Client: The target is the DUF2508 family protein from Lacticaseibacillus saniviri.

Target sequence: MFGRTKHQLKTQADQQLLEDIEEARLQIRLKRDLMTQMTDTDEQLKMSLLIQQGIFNFLYHQARVRQVSPKQVAAITAQRMNRDY

Starting antibody Fv: VH: DVQLQESGPSLVKPSQTLSLTCSVTGDSSDFFRLSWIRKFPGNRLEYMGYVNRFGITNYNPSLKSRISITRDTSKNQYYLDLNSVTTEDTATYYCANNYAFYWGQGTLVTVSA VL: DIVLTQSPATLSVTPGNSVSLSCRASQSVEFLLHWYQQKSHESPRLLIKAMLILESGIPSRFSGSGSGTDFTLSINSVETEDFGMYFCQQSESYPLTFGGGTKLEIK

In silico complex, binder last:
Amino acid sequence: MFGRTKHQLKTQADQQLLEDIEEARLQIRLKRDLMTQMTDTDEQLKMSLLIQQGIFNFLYHQARVRQVSPKQVAAITAQRMNRDY
Amino acid sequence: DVQLQESGPSLVKPSQTLSLTCSVTGDSSDFFRLSWIRKFPGNRLEYMGYVNRFGITNYNPSLKSRISITRDTSKNQYYLDLNSVTTEDTATYYCANNYAFYWGQGTLVTVSA
Amino acid sequence: DIVLTQSPATLSVTPGNSVSLSCRASQSVEFLLHWYQQKSHESPRLLIKAMLILESGIPSRFSGSGSGTDFTLSINSVETEDFGMYFCQQSESYPLTFGGGTKLEIK
């Protein structure tokens, strides 16, 4: 009984991790787009972008270490840089 | 491109369950959340919630006890169930992707005795 | 929930003139404020995402500005095709929320 409960919790955590990775990618794309449109250097936006990139890298590393759906992780990192939101 | 199409009954009686389908066609590879949004008479918009491609849901607390958003992995279809409807639930219902950037055409649902 | 307050509720304009529509948030949404146009019997159409990014296919007479809690949609030299409802929407936190809308009508 506890083993099944632990399995369900790990599955939900893995799926939440994948969701968080997708959110981070969306934020990075929006912030990069915003930076190309601004005429002045915005240090708060630059810092926010760097933070979001760090979050993505950390979550991606966690997904690999935890062996979270290797096929879906690979699909997330595939060249979809201009993906629609 | 992705295309979203809502379908379901246009008339539902009070106390029944409102059930709608969102059919997703085209390139859905970027599509990680399906949201439901409704527009009341008088132009007020309400975000109802989402389901992601793994089945994880996030519901507006105002609807939490009545709402269920699900998907059929074999049909690329998403479903909205809203229980115990009243005339206050009369609205145009839309499905949308991610941050609600792209919307379906909408379907008007009237709740009336 | 983050409340978005749009003003004015209705804005009458003669084609050729410029207008500004306001959206104010009850707390900071940073830059995650989006603008939509909705005409009668149509679904919302994205105009501006993330405060100032013009969506592909939207005329350059549309622009956005603002920050944090105060945002503006500007339409330079309004055309007759521009009338309809305009909504702001935030995606900083869930649930996503929308403003009450501004109706743009031809004077």

Consultant: Every structure and outcome here is a model's prediction, untested by experiment.

Client: H:Phe101→Ser, numbering sequentially along each chain: good idea or bad idea for binding?

Consultant: Bad idea; predicted binding drops sharply against the starting design, our reference. H:Phe101, in CDR-H3, rests against the target's last residue, Tyr85. With serine, the antibody cannot be placed reliably, so the new contacts are unknown. A small polar side chain probably cannot replace the ring's broad surface.

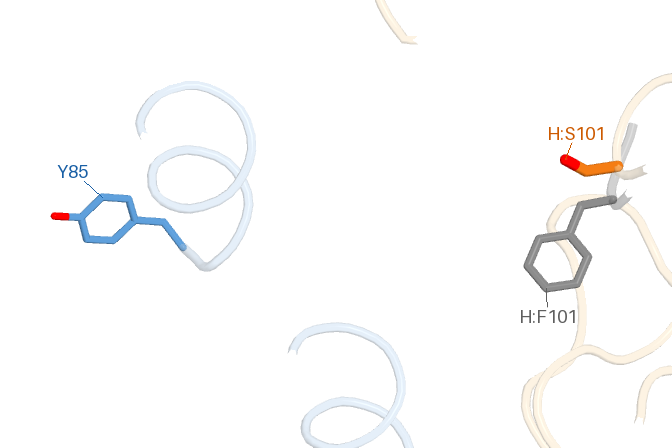
H:Phe101→Ser beside target Tyr85, with the old side chain gray, the new one orange and target residues blue. The close-ups each come from a single predicted structure, whose polar contacts are dashed; the text follows the consensus of the predictions, so the two can differ.

Client: After H:Arg33→Leu, does the antibody bind more or less avidly?

Consultant: Far less avidly, the model suggests. This CDR-H1 arginine forms salt bridges with Glu19 and Glu23, one turn apart on a target helix. Leucine yields no trustworthy binding geometry, plausibly because it offers those carboxylates neither charge nor hydrogen bonds.

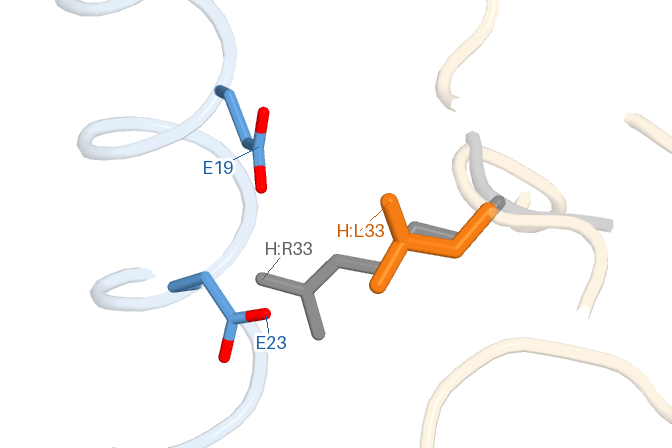
H:Arg33→Leu with target Glu19 and Glu23.

Client: Claim: the H:Arg53→Gly candidate binds better than the reference. Agree or disagree?

Consultant: Disagree; it is predicted to be about equal, so the reference stands. The CDR-H2 arginine pairs with target Glu22, whereas glycine makes no lasting contact. A new hydrogen bond from H:Asn52 to target Glu19 may compensate, or this salt bridge may simply contribute little.

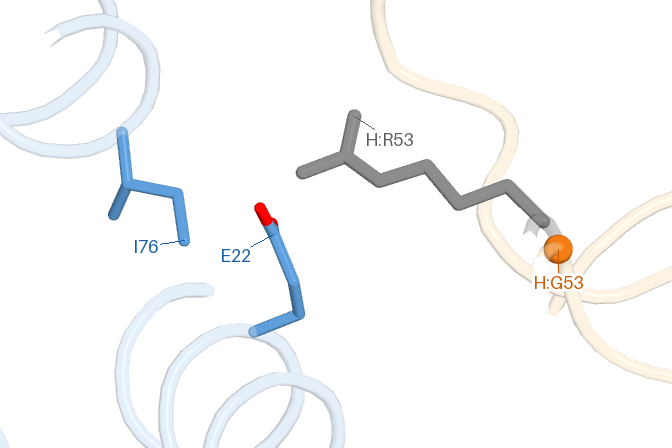
H:Arg53→Gly with target Glu22 and Ile76.

Client: If we make H:Phe101→Leu and H:Tyr102→Arg together, do we lose affinity?

Consultant: Yes, predicted affinity falls. In the reference, H:Phe101 lies against target Tyr85, while its CDR-H3 neighbour H:Tyr102 only grazes target Asp84 and Tyr85. The candidate's placement is too uncertain to read contacts from. Two aromatic rings go at once, so this result alone cannot assign blame.

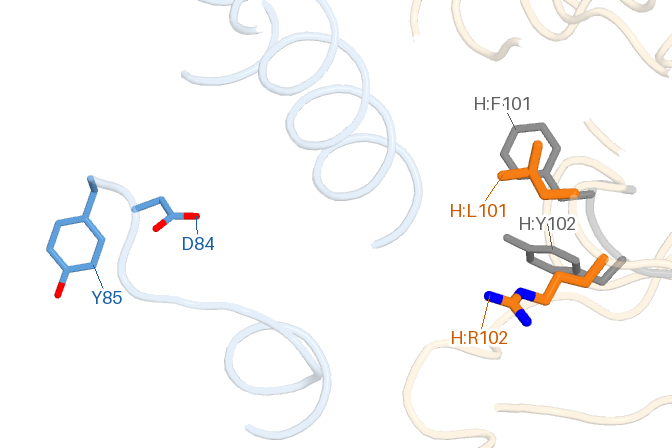
H:Phe101→Leu and H:Tyr102→Arg with target Asp84 and Tyr85.

Client: Comment on whether H:Tyr99→His favours or disfavours binding.

Consultant: It disfavours binding in the model. This CDR-H3 tyrosine hydrogen-bonds to target Glu23 and lies across Glu23, Leu26 and Leu30. Histidine keeps all of that except the Leu30 contact. Elsewhere, H:Phe54 loses target Gln72 and H:Asn52 gains its bond to Glu19. The smaller, more polar ring probably covers the leucines less well.

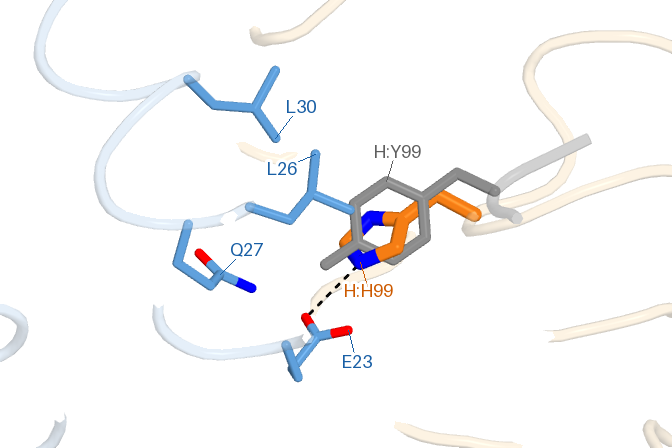
H:Tyr99→His with target Glu23, Leu26, Gln27 and Leu30.

Client: H:Phe101→Leu alone: keep or toss, binding-wise?

Consultant: Toss; computed binding worsens. Leucine fails to hold the contact with target Tyr85, although the bond from H:Asn52 to target Glu19 appears again. Taken with serine, this suggests that the position needs a ring's reach and flat face, beyond mere hydrophobicity.

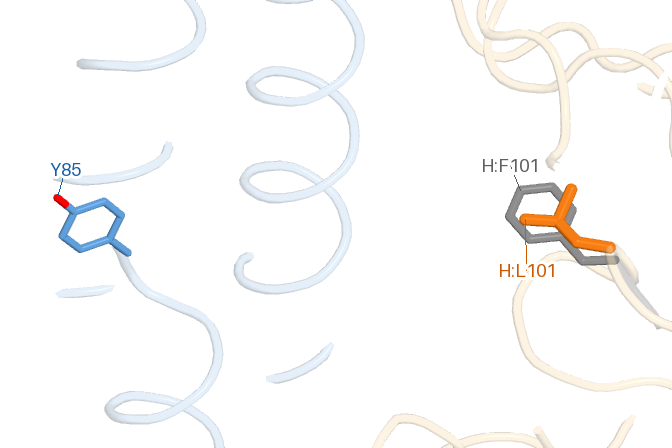
H:Phe101→Leu with target Tyr85.

Client: L:Ala50→Trp: good idea or bad idea?

Consultant: Bad idea; expected binding drops steeply. The CDR-L2 alanine just brushes target Leu30 and Leu34, and with tryptophan the model finds no dependable arrangement of the complex. Those leucines might seem to invite a bigger hydrophobic partner, but there is probably no room for an indole.

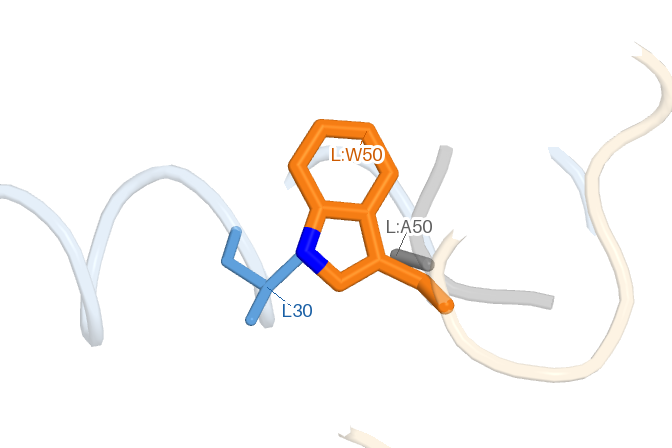
L:Ala50→Trp with target Leu30.

Client: After H:Ile56→Asn plus L:Lys49→Arg, is binding more or less avid?

Consultant: Apparently neither; predicted binding looks unchanged, and we retain the reference. In CDR-H2, isoleucine's packing against target Gln15 becomes a hydrogen bond from asparagine. In the light-chain framework, lysine's contact with target Tyr85 gives way to an arginine salt bridge with target Asp33. H:Asn52 also bonds to target Glu19. These may be even trades, or opposing effects that cancel.

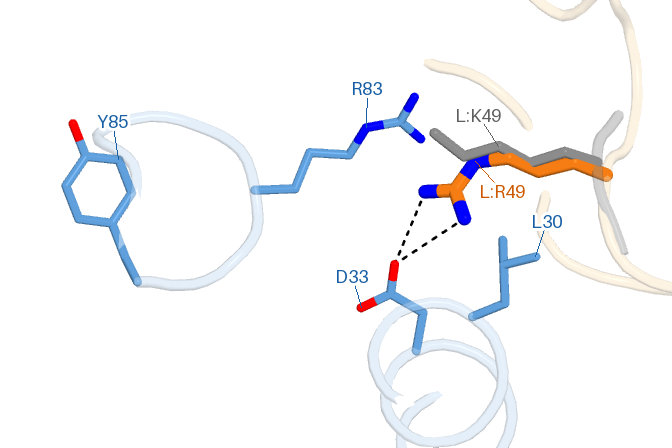
L:Lys49→Arg with target Leu30, Asp33, Arg83 and Tyr85.

Client: Claim: L:Glu30→Asp with L:Phe31→Tyr beats the reference. Agree or disagree?

Consultant: Agree, it is predicted to bind better, and it becomes the reference. Both residues sit in CDR-L1. The glutamate has no stable partner, but the shorter aspartate forms a salt bridge with target Lys31 and a hydrogen bond to Ser48. Tyrosine preserves phenylalanine's packing with target Leu34 and Leu45, adding hydrogen bonds to Asp42 and the Leu45 backbone.

Elsewhere, H:Tyr50 settles against target Glu19, and L:Leu52 against target Met38. Both substitutions plausibly help by satisfying polar groups around a hydrophobic patch, but their shares cannot be separated.

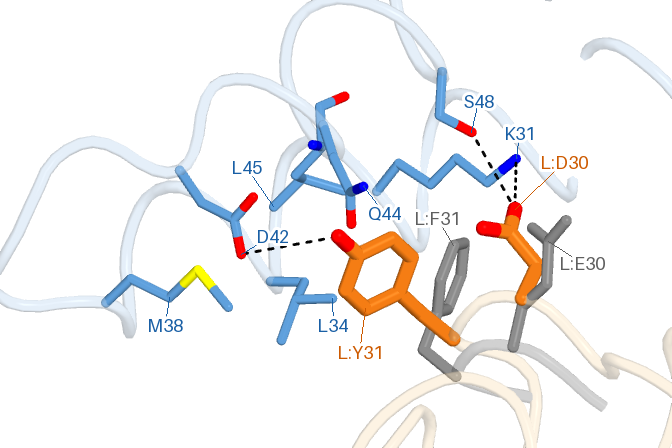
L:Glu30→Asp and L:Phe31→Tyr with target Lys31, Leu34, Asp42, Leu45 and Ser48.

Client: If we make H:Phe54→Tyr, do we lose affinity?

Consultant: No, the model says we gain it, and this candidate is the new reference. The CDR-H2 phenylalanine touches target Gln15, Leu18, Gln72 and Ile76. Tyrosine retains Gln15 and Leu18, leans toward Glu19 and Glu22, and hydrogen-bonds to Glu22, while its backbone bonds to Gln15. A hydroxyl-bearing ring seems well suited to a spot where leucine borders acidic residues.

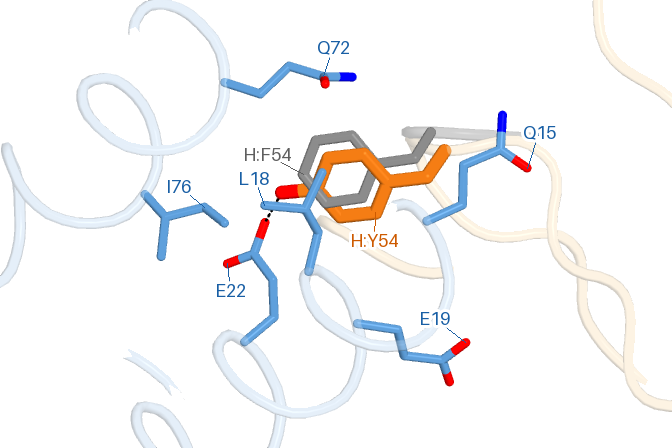
H:Phe54→Tyr with target Gln15, Leu18, Glu19, Glu22, Gln72 and Ile76.

Client: Comment on how L:Asp30→Phe together with L:Leu52→Thr affects binding.

Consultant: The pair strongly disfavours predicted binding. Phenylalanine gives up aspartate's links to target Lys31 and Ser48 and finds no regular partner. In CDR-L2, leucine meets target Leu34, Gln37 and Met38, whereas threonine only skims the first two. L:Tyr31 also loses its bonds to target Asp42 and the Leu45 backbone.

New bonds from H:Tyr99 and L:Tyr31 to target Gln27, and a contact between H:Ile56 and target Gln16, evidently do not compensate. Either substitution could be responsible, or both.

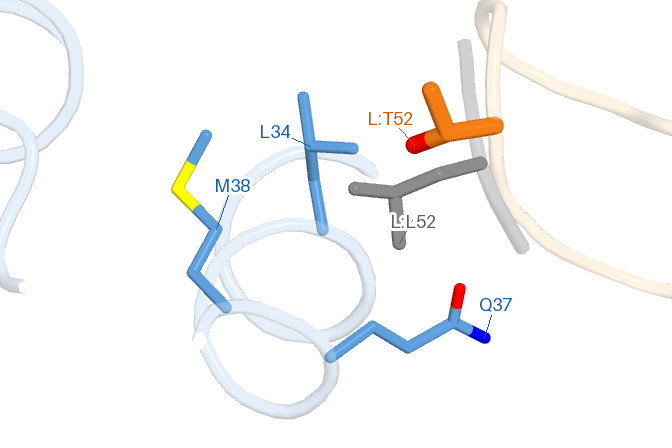
L:Leu52→Thr with target Leu34, Gln37 and Met38.

Client: L:Leu52→Lys: keep or toss?

Consultant: Keep; modelled binding improves, making this the reference. Lysine lets go of target Leu34 but stays against Gln37 and Met38, and neighbouring L:Met51 now reaches Met38 too. No salt bridge appears. Perhaps lysine's long carbon chain supplies packing while its charge stays in water, but the contacts do not fully explain the gain.

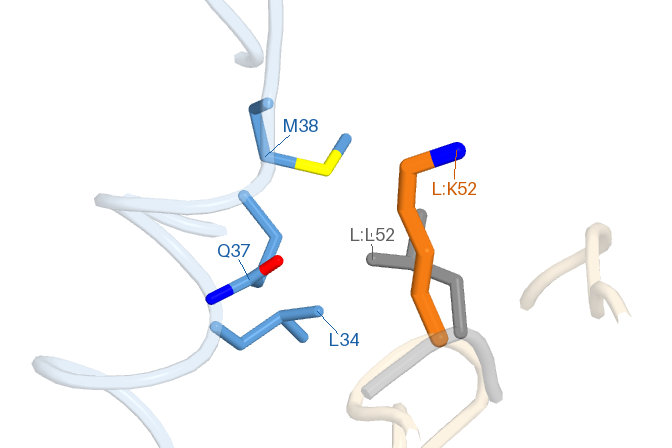
L:Leu52→Lys with target Leu34, Gln37 and Met38.

Client: H:Asp30→Gln with H:Arg53→Lys: good idea or bad idea?

Consultant: Neither, really. Predicted binding holds steady, so neither is carried forward. The CDR-H1 aspartate lies against target Arg83, forms a salt bridge with it and hydrogen-bonds to the Asp84 backbone; glutamine merely touches Asp84. Lysine preserves arginine's salt bridge to target Glu22. The pairing with Arg83 looks dispensable, at least in this combination.

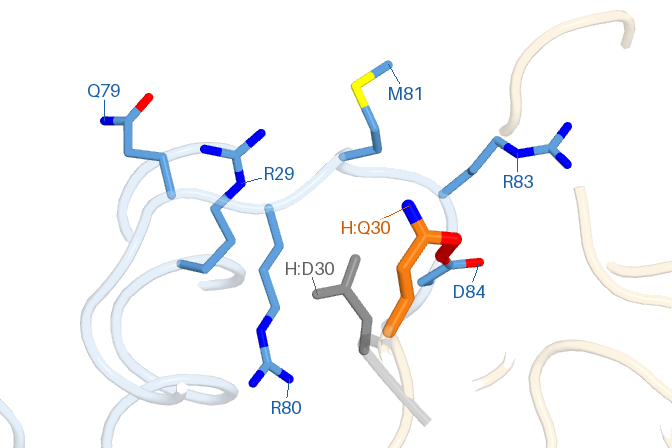
H:Asp30→Gln with target Arg29, Gln79, Arg83 and Asp84.

Client: After H:Tyr99→Trp, does the antibody bind more or less avidly?

Consultant: Less avidly, according to the prediction. Tryptophan keeps the hydrogen bond to target Glu23 and the packing with Glu23, Leu26 and Leu30, and even adds Gln27. However, H:Tyr54 loses its packing with target Glu19, Glu22 and Gln72, while H:Asn52 picks up Glu19. The bulkier ring may shift the antibody at CDR-H2's expense. Since histidine also does worse, tyrosine seems the best fit of the three.

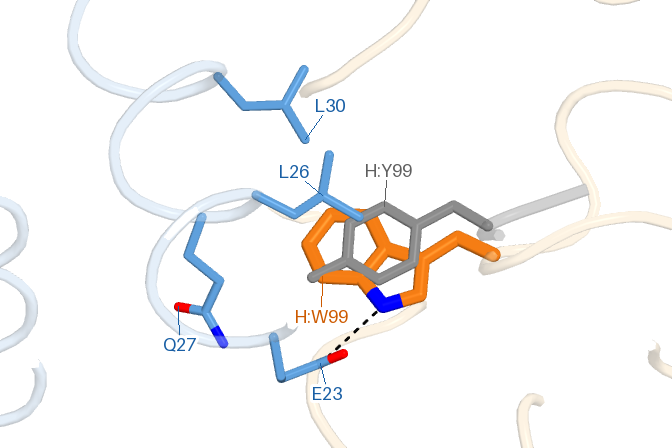
H:Tyr99→Trp with target Glu23, Leu26, Gln27 and Leu30.

Client: Claim: the L:Asp30→Gln candidate is a better binder than the reference. Agree or disagree?

Consultant: Disagree; it is predicted to bind worse. Neutral glutamine loses the salt bridge to target Lys31, and the hydrogen bond to Ser48 fades to a glancing touch. L:Tyr31, L:Leu32 and L:Met51 also lose contact with target Gln44, Gln27 and Met38, respectively. With glutamate and phenylalanine failing to engage here too, I infer that both short length and negative charge matter.

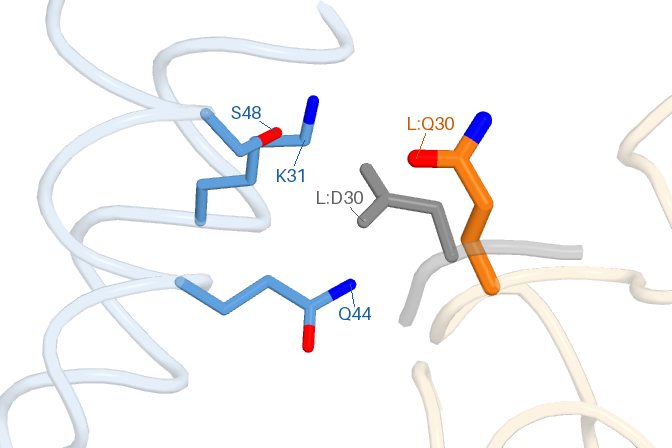
L:Asp30→Gln with target Lys31, Gln44 and Ser48.

Client: Which design is best overall?

Consultant: The one carrying L:Glu30→Asp, L:Phe31→Tyr, H:Phe54→Tyr and L:Leu52→Lys. It is predicted to bind far better than the start, with a confidently modelled interface.

Final design: VH: DVQLQESGPSLVKPSQTLSLTCSVTGDSSDFFRLSWIRKFPGNRLEYMGYVNRYGITNYNPSLKSRISITRDTSKNQYYLDLNSVTTEDTATYYCANNYAFYWGQGTLVTVSA VL: DIVLTQSPATLSVTPGNSVSLSCRASQSVDYLLHWYQQKSHESPRLLIKAMKILESGIPSRFSGSGSGTDFTLSINSVETEDFGMYFCQQSESYPLTFGGGTKLEIK

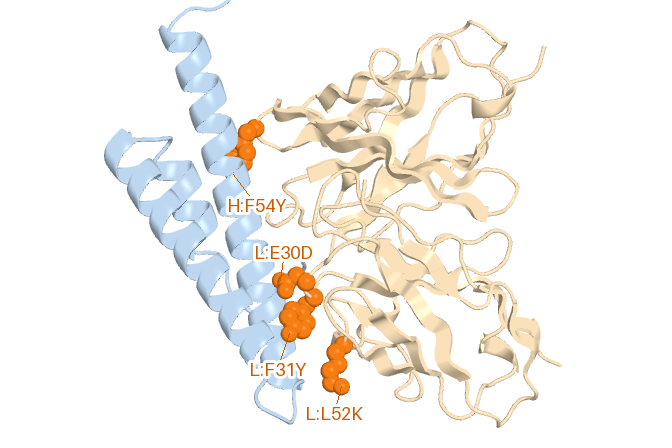
The whole final complex, with the target pale blue, the antibody pale orange and side chains that differ from the start as orange spheres.

Client: What does this target want from a binder?

Consultant: On the heavy chain, the predictions favour H:Arg33 as a positive partner for target Glu19 and Glu23, and H:Phe101 as a ring against target Tyr85. They also favour tyrosines that combine packing with hydrogen bonding: H:Tyr99 at target Glu23, Leu26 and Leu30, and H:Tyr54 at target Leu18 and Glu22.

On the light chain, they favour a short acid, L:Asp30, facing target Lys31 and Ser48, alongside L:Tyr31 at target Leu34, Asp42 and Leu45. They prefer the small L:Ala50 near target Leu30 and the long L:Lys52 along target Gln37 and Met38.

H:Arg53 appears replaceable, as do H:Asp30, H:Ile56 and L:Lys49 in the combinations tried. The predictions argue against removing the charge of H:Arg33 or L:Asp30, giving up the ring of H:Phe101, shrinking or enlarging H:Tyr99, and putting a bulky residue in place of L:Ala50.